The target is a putative molybdopterin converting factor, subunit 1, from Lentilactobacillus parafarraginis.

Target sequence, possibly one domain of the protein: MMEVPIKLFAMLQEQLGPEVVISLPDSVTPSLIKTAMATVYPTAKASIDTARVAINQTFAVENQRYRLTAHDEVAIIPPVSGG

Starting nanobody, numbered sequentially along the chain: QVQLQESGGGLVAAGGSLRLSCAASGNTSYILPMGWYRQAPGKERELVASIYLGVSTDYADSVKGRFTISRDNAKNTVYLAMASLKPEDTAVYYCAAEAMIPLGPNSPRPRRIMYWGQGTQVTVSS

Here is the predicted structure of the unmutated complex.
Amino acid sequence: MMEVPIKLFAMLQEQLGPEVVISLPDSVTPSLIKTAMATVYPTAKASIDTARVAINQTFAVENQRYRLTAHDEVAIIPPVSGG
Amino acid sequence: QVQLQESGGGLVAAGGSLRLSCAASGNTSYILPMGWYRQAPGKERELVASIYLGVSTDYADSVKGRFTISRDNAKNTVYLAMASLKPEDTAVYYCAAEAMIPLGPNSPRPRRIMYWGQGTQVTVSS
Repeated sequence: MMEVPIKLFAMLQEQLGPEVVISLPDSVTPSLIKTAMATVYPTAKASIDTARVAINQTFAVENQRYRLTAHDEVAIIPPVSGG
Repeated sequence: QVQLQESGGGLVAAGGSLRLSCAASGNTSYILPMGWYRQAPGKERELVASIYLGVSTDYADSVKGRFTISRDNAKNTVYLAMASLKPEDTAVYYCAAEAMIPLGPNSPRPRRIMYWGQGTQVTVSS
């Protein structure tokens, strides 16, 4: 288990602030990160569900497992309306 | 509030097996990891095994390959299957669960709350 800062943008930043710190296991997937976030912040679940996870400024691959370190940057980025 | 109830402890000969159960009740939807800790006489309580959101497991080095943690989501119950038991495994085993409670947008760190069961004794005779 490690404490992971997660950067938030757009509506997530407005709802929850620019950064939150949550406990995660060292080995994660994008789905696990989003499920953990929605568990801690259930009122933001809808926004989290539509967002994408980025690790070190690169969108994470949905089925890929990542081993996080203290040097890694995690962000949750809401979609841009294609509208 | 969350209540945790352990069961399945007892006396077993070395080399034997036991299965501990921990039933969670109350407001369980906010729990991230659940797990098992143990405390032997004269020693500090130590983590044995944990399971995060039902999918990611972690084990103490001393129990790897012998103990298996699992969760039945339908019953809100976590299990510890203990095999190849040794006298050194003798301890009170406690179920634990952790929730994280947000404090608001100006507080980036949620409050962590640990819930504990009352413990179940495991005794391994030589």

All structures here are computed, and each verdict on binding is a prediction drawn from scoring a modelled interface, not a measurement.

## Round 1: Leu53

Q: The binder's Leu53, in CDR2, packs against Leu32, Thr35 and Ala36 on a target helix. What happens with Leu53 to Phe?

A: Computed binding goes down, so the starting design remains the baseline. The ring keeps target Thr35 and Ala36 and reaches Thr39, but loses target Leu32. Branched leucine probably fits this patch better than a larger, flat ring.

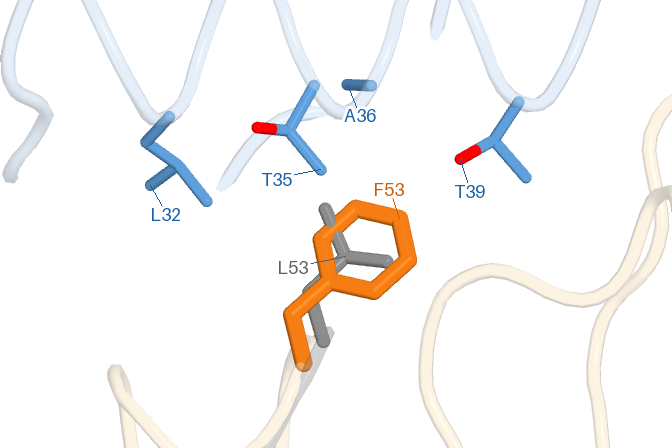
Leu53 to Phe (old side chain gray, new one orange) beside target Leu32, Thr35, Ala36 and Thr39 (blue). These views use one predicted model apiece and draw its polar contacts as dashes; a bond that most other predictions lack is treated as absent in the text.

## Round 2: Tyr30 and Pro33

Q: In the binder's CDR1, Tyr30 grazes target Thr39 and Pro42, while Pro33 rests on target Met1. How does Tyr30 to His with Pro33 to Ser fare?

A: The pair is predicted to boost binding and becomes the baseline. His30 hydrogen-bonds to the backbone of target Thr39 and Val40 and packs on Pro42, while Ser33 only brushes Met1. Elsewhere, binder Leu32 gains target Val40, and binder Glu98 bonds to target Ser23. Histidine may suit the exposed backbone at the helix end, though neither change is tested alone.

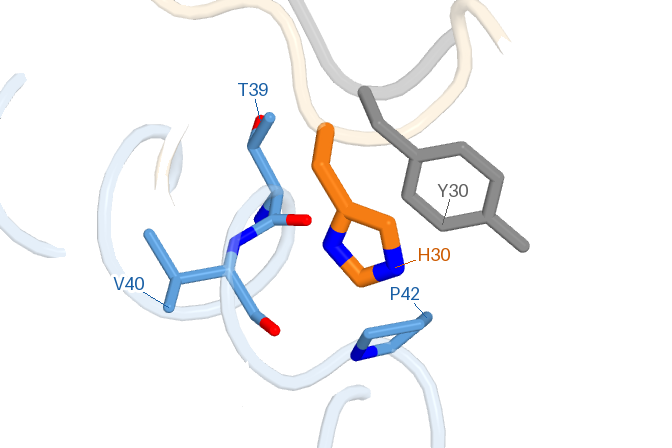
Tyr30 to His, with target Thr39, Val40 and Pro42.

## Round 3: Tyr52 and Pro105

Q: Binder Tyr52, in CDR2, lies against target Met1, Ser23, Leu24, Pro25, Leu32 and Ala36, and hydrogen-bonds to the Ser23 backbone. Pro105, in CDR3, skims target Leu16. What comes of Tyr52 to Ile and Pro105 to Val?

A: The variant is far inferior by the score and is dropped. Val105 packs on target Leu16, but Ile52 holds only Met1 and Pro25. The shorter side chain seems unable to span the target's strand and helix, although the valine may share the blame.

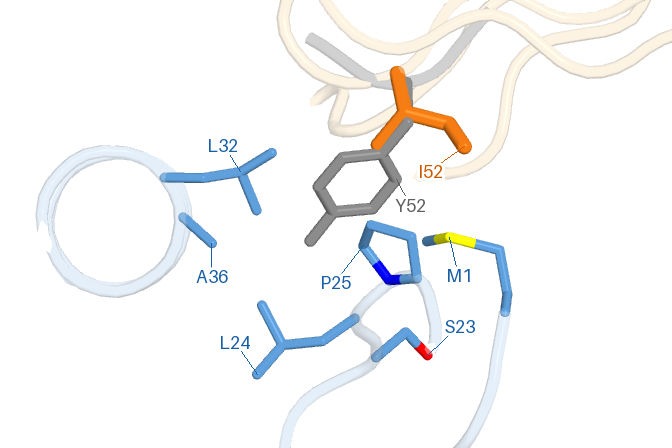
Tyr52 to Ile, among target Met1, Ser23, Leu24, Pro25, Leu32 and Ala36.

## Round 4: Arg112

Q: The binder's Arg112, in CDR3, forms a salt bridge with target Glu3 and a hydrogen bond with Ser23. What does Arg112 to Lys do?

A: It is predicted to be neutral, and arginine stays. Lysine keeps the salt bridge without the Ser23 bond, and binder Ser107 gains a backbone hydrogen bond to target Tyr41. Positive charge may count for more here than exact shape.

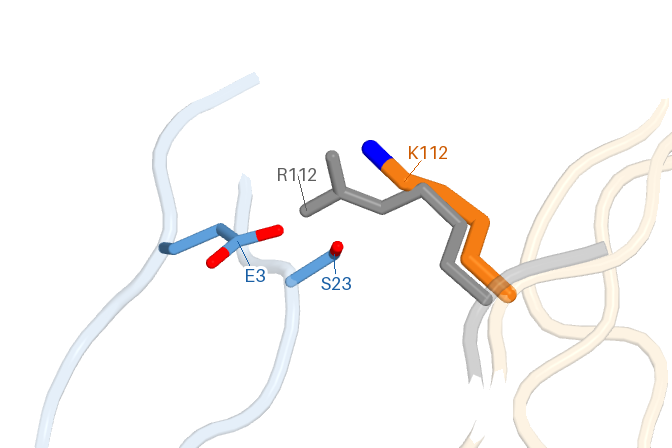
Arg112 to Lys, near target Glu3 and Ser23.

## Round 5: Pro110

Q: Binder Pro110, in CDR3, packs on target Val40. What follows from Pro110 to Ala?

A: Computed binding goes up, and the alanine is carried forward. It makes only faint contact with target Val40 and Tyr41, but the loop's contacts shift. Binder Pro108 and Arg109 let go of target Val21, while binder Pro105 gains a backbone hydrogen bond to target Thr43, and binder Asn106 packs and hydrogen-bonds with target Gln15. Removing proline's rigid ring plausibly lets CDR3 settle into a better position.

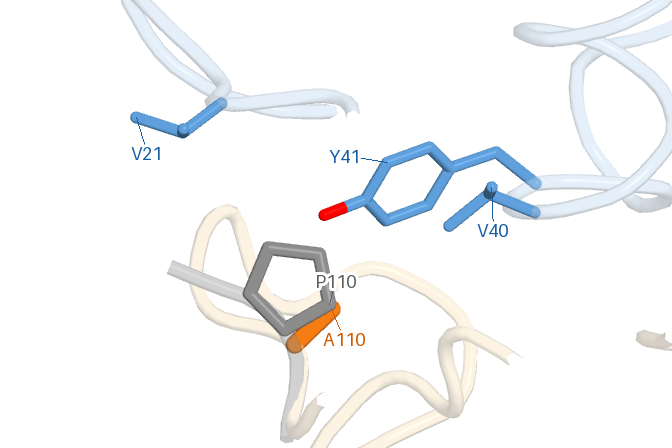
Pro110 to Ala, with target Val21, Val40 and Tyr41.

## Round 6: Glu98

Q: In CDR3, binder Glu98 hydrogen-bonds to target Ser23. How does Glu98 to Ser compare?

A: The predicted effect is negligible, leaving the baseline as it is. Ser98 loses the bond and just grazes target Met1, while binder Arg112 packs onto target Glu3. The glutamate's bond appears dispensable, perhaps because water can satisfy the same groups.

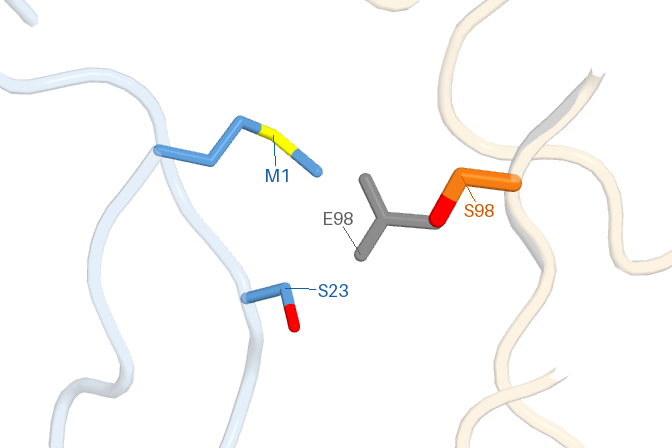
Glu98 to Ser, beside target Met1 and Ser23.

## Round 7: Leu32 and Pro102

Q: The binder's Leu32, in CDR1, sits on target Ala36, Thr39 and Val40, and its Pro102, in CDR3, on target Val40 and Tyr41. What about Leu32 to Phe with Pro102 to Gln?

A: The pair is predicted to be strongly deleterious and is discarded. The model cannot place this binder reliably, so no new contacts can be read. A ring might crowd the helix, or polar glutamine might spoil the nonpolar packing around target Val40.

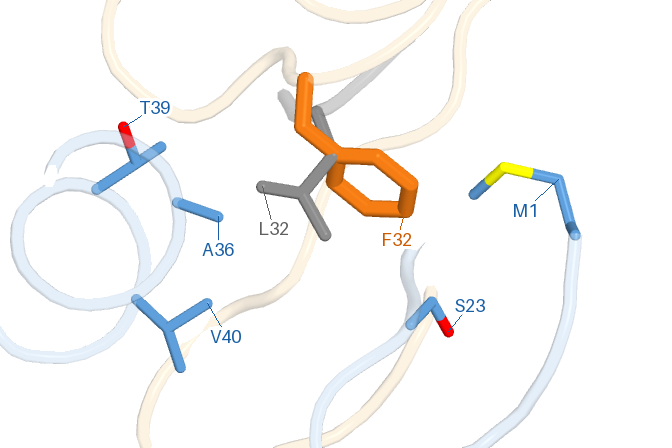
Binder Leu32 to Phe, with target Met1, Ser23, Ala36, Thr39 and Val40.

## Round 8: His30 and Ser107

Q: Binder His30 bonds to the backbone of target Thr39 and packs on Pro42, and Ser107, in CDR3, has a backbone hydrogen bond with target Tyr41. Where do His30 to Ala and Ser107 to Trp lead?

A: They are predicted to diminish binding, so neither is kept. Ala30 scarcely reaches target Thr39, and Trp107 finds no lasting contact. The links from binder Pro105 and Asn106 to target Thr43 and Gln15 also vanish. Losing histidine's bond and disturbing CDR3 with a bulky ring could both contribute.

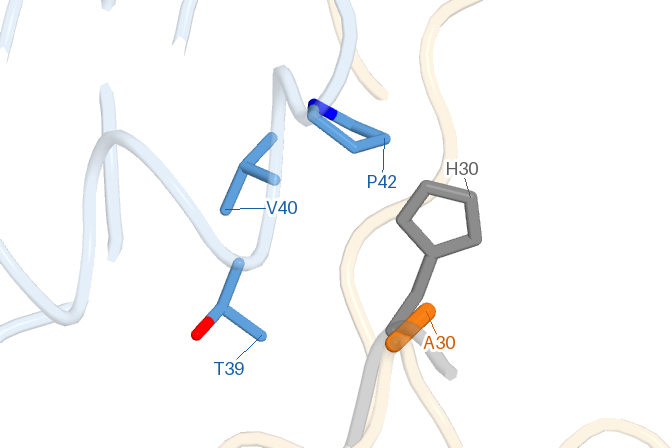
His30 to Ala, with target Thr39, Val40 and Pro42.

## Round 9: Tyr52 and Asn106

Q: Binder Tyr52 spans the target's strand and helix, while Asn106, in CDR3, packs on target Gln15 and hydrogen-bonds to it and to Thr43. What is the result of Tyr52 to Leu and Asn106 to Tyr?

A: Computed binding goes down sharply, and the baseline holds. Leu52 retains target Met1, Pro25 and Leu32 but loses Ser23, Leu24 and Ala36. Tyr106 merely brushes target Gln15, Leu16 and Thr43. Leucine probably covers too little surface, and tyrosine may be too big to reproduce the amide's bonds. Their shares cannot be separated.

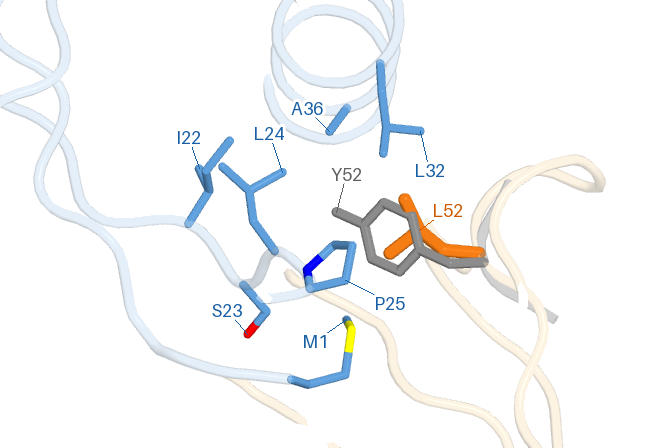
Tyr52 to Leu, amid target Met1, Ser23, Leu24, Pro25, Leu32 and Ala36.

## Round 10: Ser56 and Pro108

Q: Binder Ser56, in CDR2, lightly touches target Pro25, Ser27 and Leu32, and Pro108, in CDR3, makes a backbone hydrogen bond with target Tyr41. How do Ser56 to Phe and Pro108 to Trp perform?

A: The predicted effect is negative, and both are set aside. Phe56 packs on target Pro25 and Ser27, and Trp108 keeps the Tyr41 bond while adding target Leu16 and Gly17. However, binder Pro105 and Asn106 lose their links to target Thr43 and Gln15, which may outweigh the new packing.

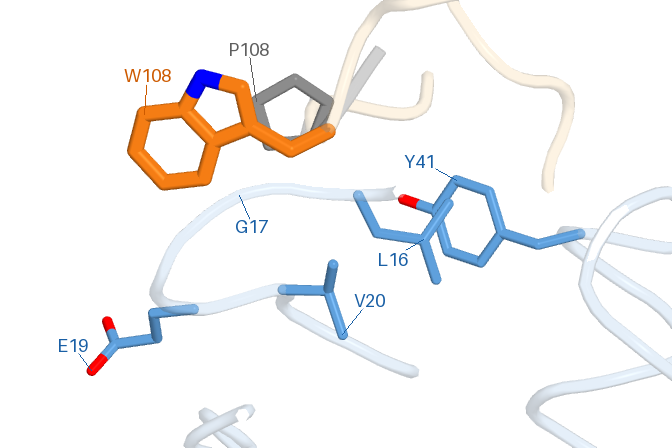
Pro108 to Trp, near target Leu16, Gly17 and Tyr41.

## Round 11: Tyr52 and Arg112

Q: Binder Tyr52 covers its broad patch around target Ser23, and in this model of the baseline, binder Arg112 only skims target Glu3. What do Tyr52 to Gly and Arg112 to Gln bring?

A: By the score, the variant is greatly inferior, and it goes no further. No trustworthy arrangement of the complex emerges. Glycine removes the whole ring and glutamine removes the charge facing target Glu3, so either could be responsible.

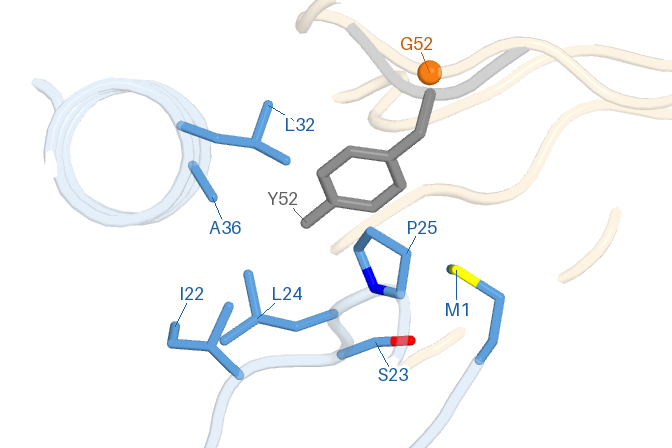
Tyr52 to Gly, laid onto the baseline's pose, with target Met1, Ser23, Leu24, Pro25, Leu32 and Ala36.

## Round 12: Glu98 and Gly104

Q: Binder Glu98 bonds to target Ser23, while Gly104, also in CDR3, has no persistent target contact. What happens with Glu98 to Phe and Gly104 to Ser?

A: Together they are predicted to be beneficial, and both join the baseline. Phe98 packs on target Met1 and Ser23, while Ser104 stays clear of the target. Since serine at 98 was neutral, added packing is a likelier explanation than removing the charge. Ser104 could also help by stiffening the loop.

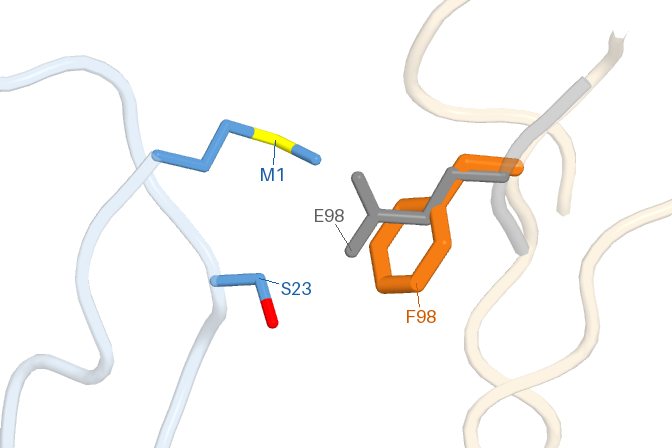
Glu98 to Phe, against target Met1 and Ser23.

## Round 13: Leu32 and Pro108

Q: Binder Leu32 rests on target Ala36, Thr39 and Val40, and binder Pro108 has its backbone bond with target Tyr41. How does Leu32 to Gln with Pro108 to Phe turn out?

A: The predicted effect is strongly negative, so the baseline stands. Gln32 bonds to the backbone of target Ala36 and packs on Thr39, but loses Val40. Phe108 keeps the Tyr41 bond, yet binder Pro105 and Asn106 again lose their links to target Thr43 and Gln15. A polar group on a largely nonpolar patch and a displaced CDR3 are both plausible costs.

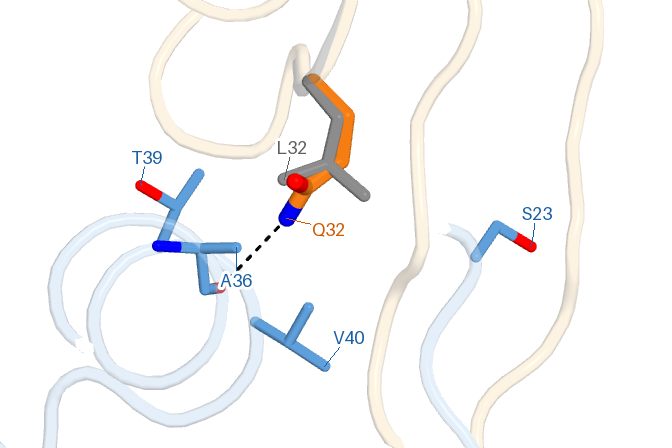
Binder Leu32 to Gln, with target Ala36, Thr39 and Val40.

## Round 14: Arg112

Q: Binder Arg112 now forms a salt bridge with target Glu3 and a hydrogen bond to the Val21 backbone. What does Arg112 to Tyr do?

A: It is predicted to diminish binding greatly and is not adopted. Tyrosine packs on target Glu3 and hydrogen-bonds to it, but the salt bridge and Val21 bond are gone. With lysine tolerated earlier, this suggests that the site favors a flexible, positively charged side chain.

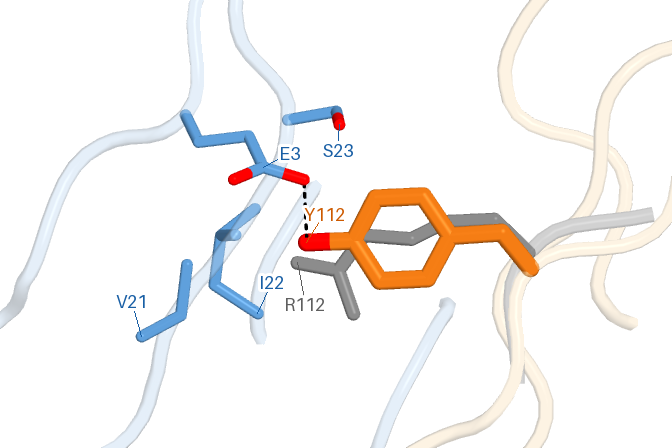
Arg112 to Tyr, with target Glu3, Val21, Ile22 and Ser23.

## Round 15: Tyr52

Q: Besides its broad packing, binder Tyr52 hydrogen-bonds to the backbone of target Ser23. What is the effect of Tyr52 to Phe?

A: Computed binding is about level, and tyrosine remains. Phenylalanine loses the bond but packs on all the same target residues. The ring therefore seems to matter more than the hydroxyl, which fits the large predicted losses in the pairs containing isoleucine, leucine or glycine here.

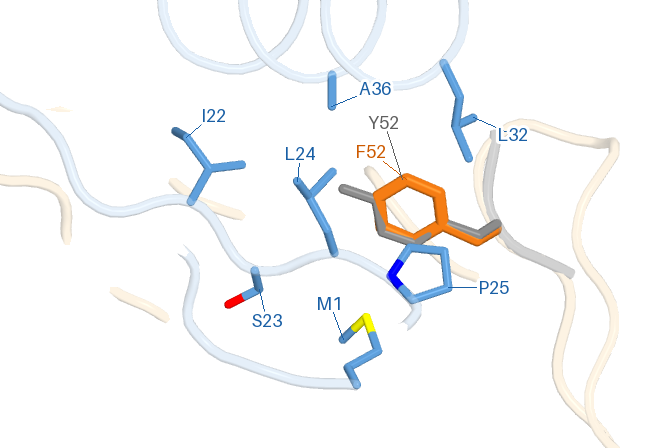
Tyr52 to Phe, among target Met1, Ser23, Leu24, Pro25, Leu32 and Ala36.

## Round 16: Arg109 and Ala110

Q: In the binder's CDR3, Arg109 grazes target Tyr41, and Ala110 grazes target Val40 and Tyr41. What comes of Arg109 to Asn and Ala110 to His?

A: The pair is predicted to be deleterious and is left behind. Asn109 still only brushes target Tyr41, while His110 gains a hydrogen bond to the target's Val21 backbone. These contacts do not explain the decline.

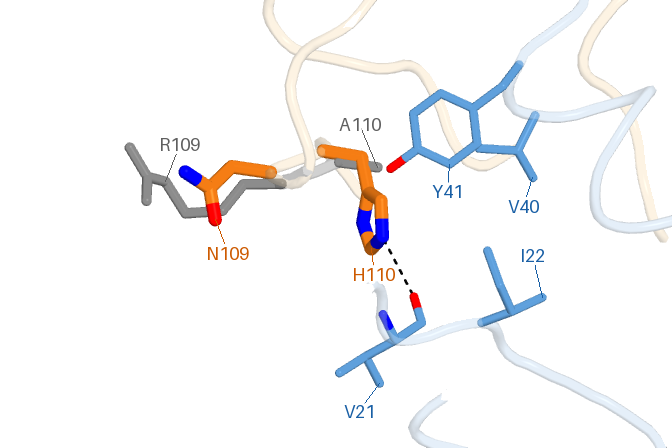
Ala110 to His and Arg109 to Asn, with target Val21, Ile22, Val40 and Tyr41.

## Round 17: Ser56

Q: Binder Ser56 now packs on target Pro25. How does Ser56 to Thr fare?

A: It is predicted to be neutral, so serine stays. Threonine makes the same contact, and its extra methyl group apparently adds little.

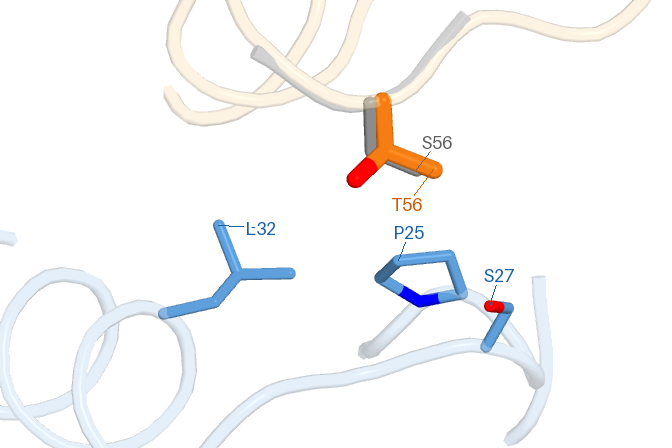
Ser56 to Thr, near target Pro25, Ser27 and Leu32.

## What this target wants

The best design is the baseline set in round 12, carrying Tyr30 to His, Pro33 to Ser, Glu98 to Phe, Gly104 to Ser and Pro110 to Ala. It is far superior to the start by the score, and its interface is modelled with confidence.

Final sequence: QVQLQESGGGLVAAGGSLRLSCAASGNTSHILSMGWYRQAPGKERELVASIYLGVSTDYADSVKGRFTISRDNAKNTVYLAMASLKPEDTAVYYCAAFAMIPLSPNSPRARRIMYWGQGTQVTVSS

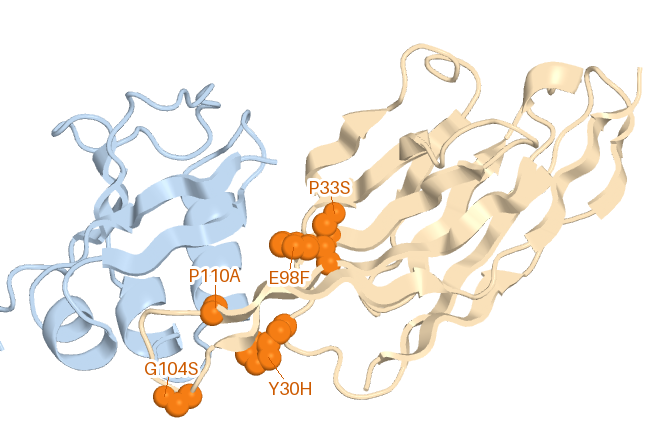
The final complex, with the target pale blue, the binder pale orange and side chains that differ from the start as orange spheres.

The predictions favor an aromatic ring at binder position 52, bridging the target's strand and helix, and a positive charge at 112, facing target Glu3. Leucine is preferred to phenylalanine at 53. Binder Leu32, Met100 and Pro102 supply nonpolar packing around target Val40, though Met100 is never varied and the others change only in pairs.

Also favored, on evidence from paired changes, are histidine at binder position 30, bonding to the end of the target helix, and phenylalanine at 98, against target Met1 and Ser23. Alanine in place of proline at 110 appears to let binder residues 105 to 108 hydrogen-bond with target Gln15, Tyr41 and Thr43.

The predictions argue against losing the ring at binder position 52 or the charge at 112 and, more tentatively, against replacing Leu32 or placing bulky aromatics at 106 to 108, where every such variant loses polar contacts along CDR3.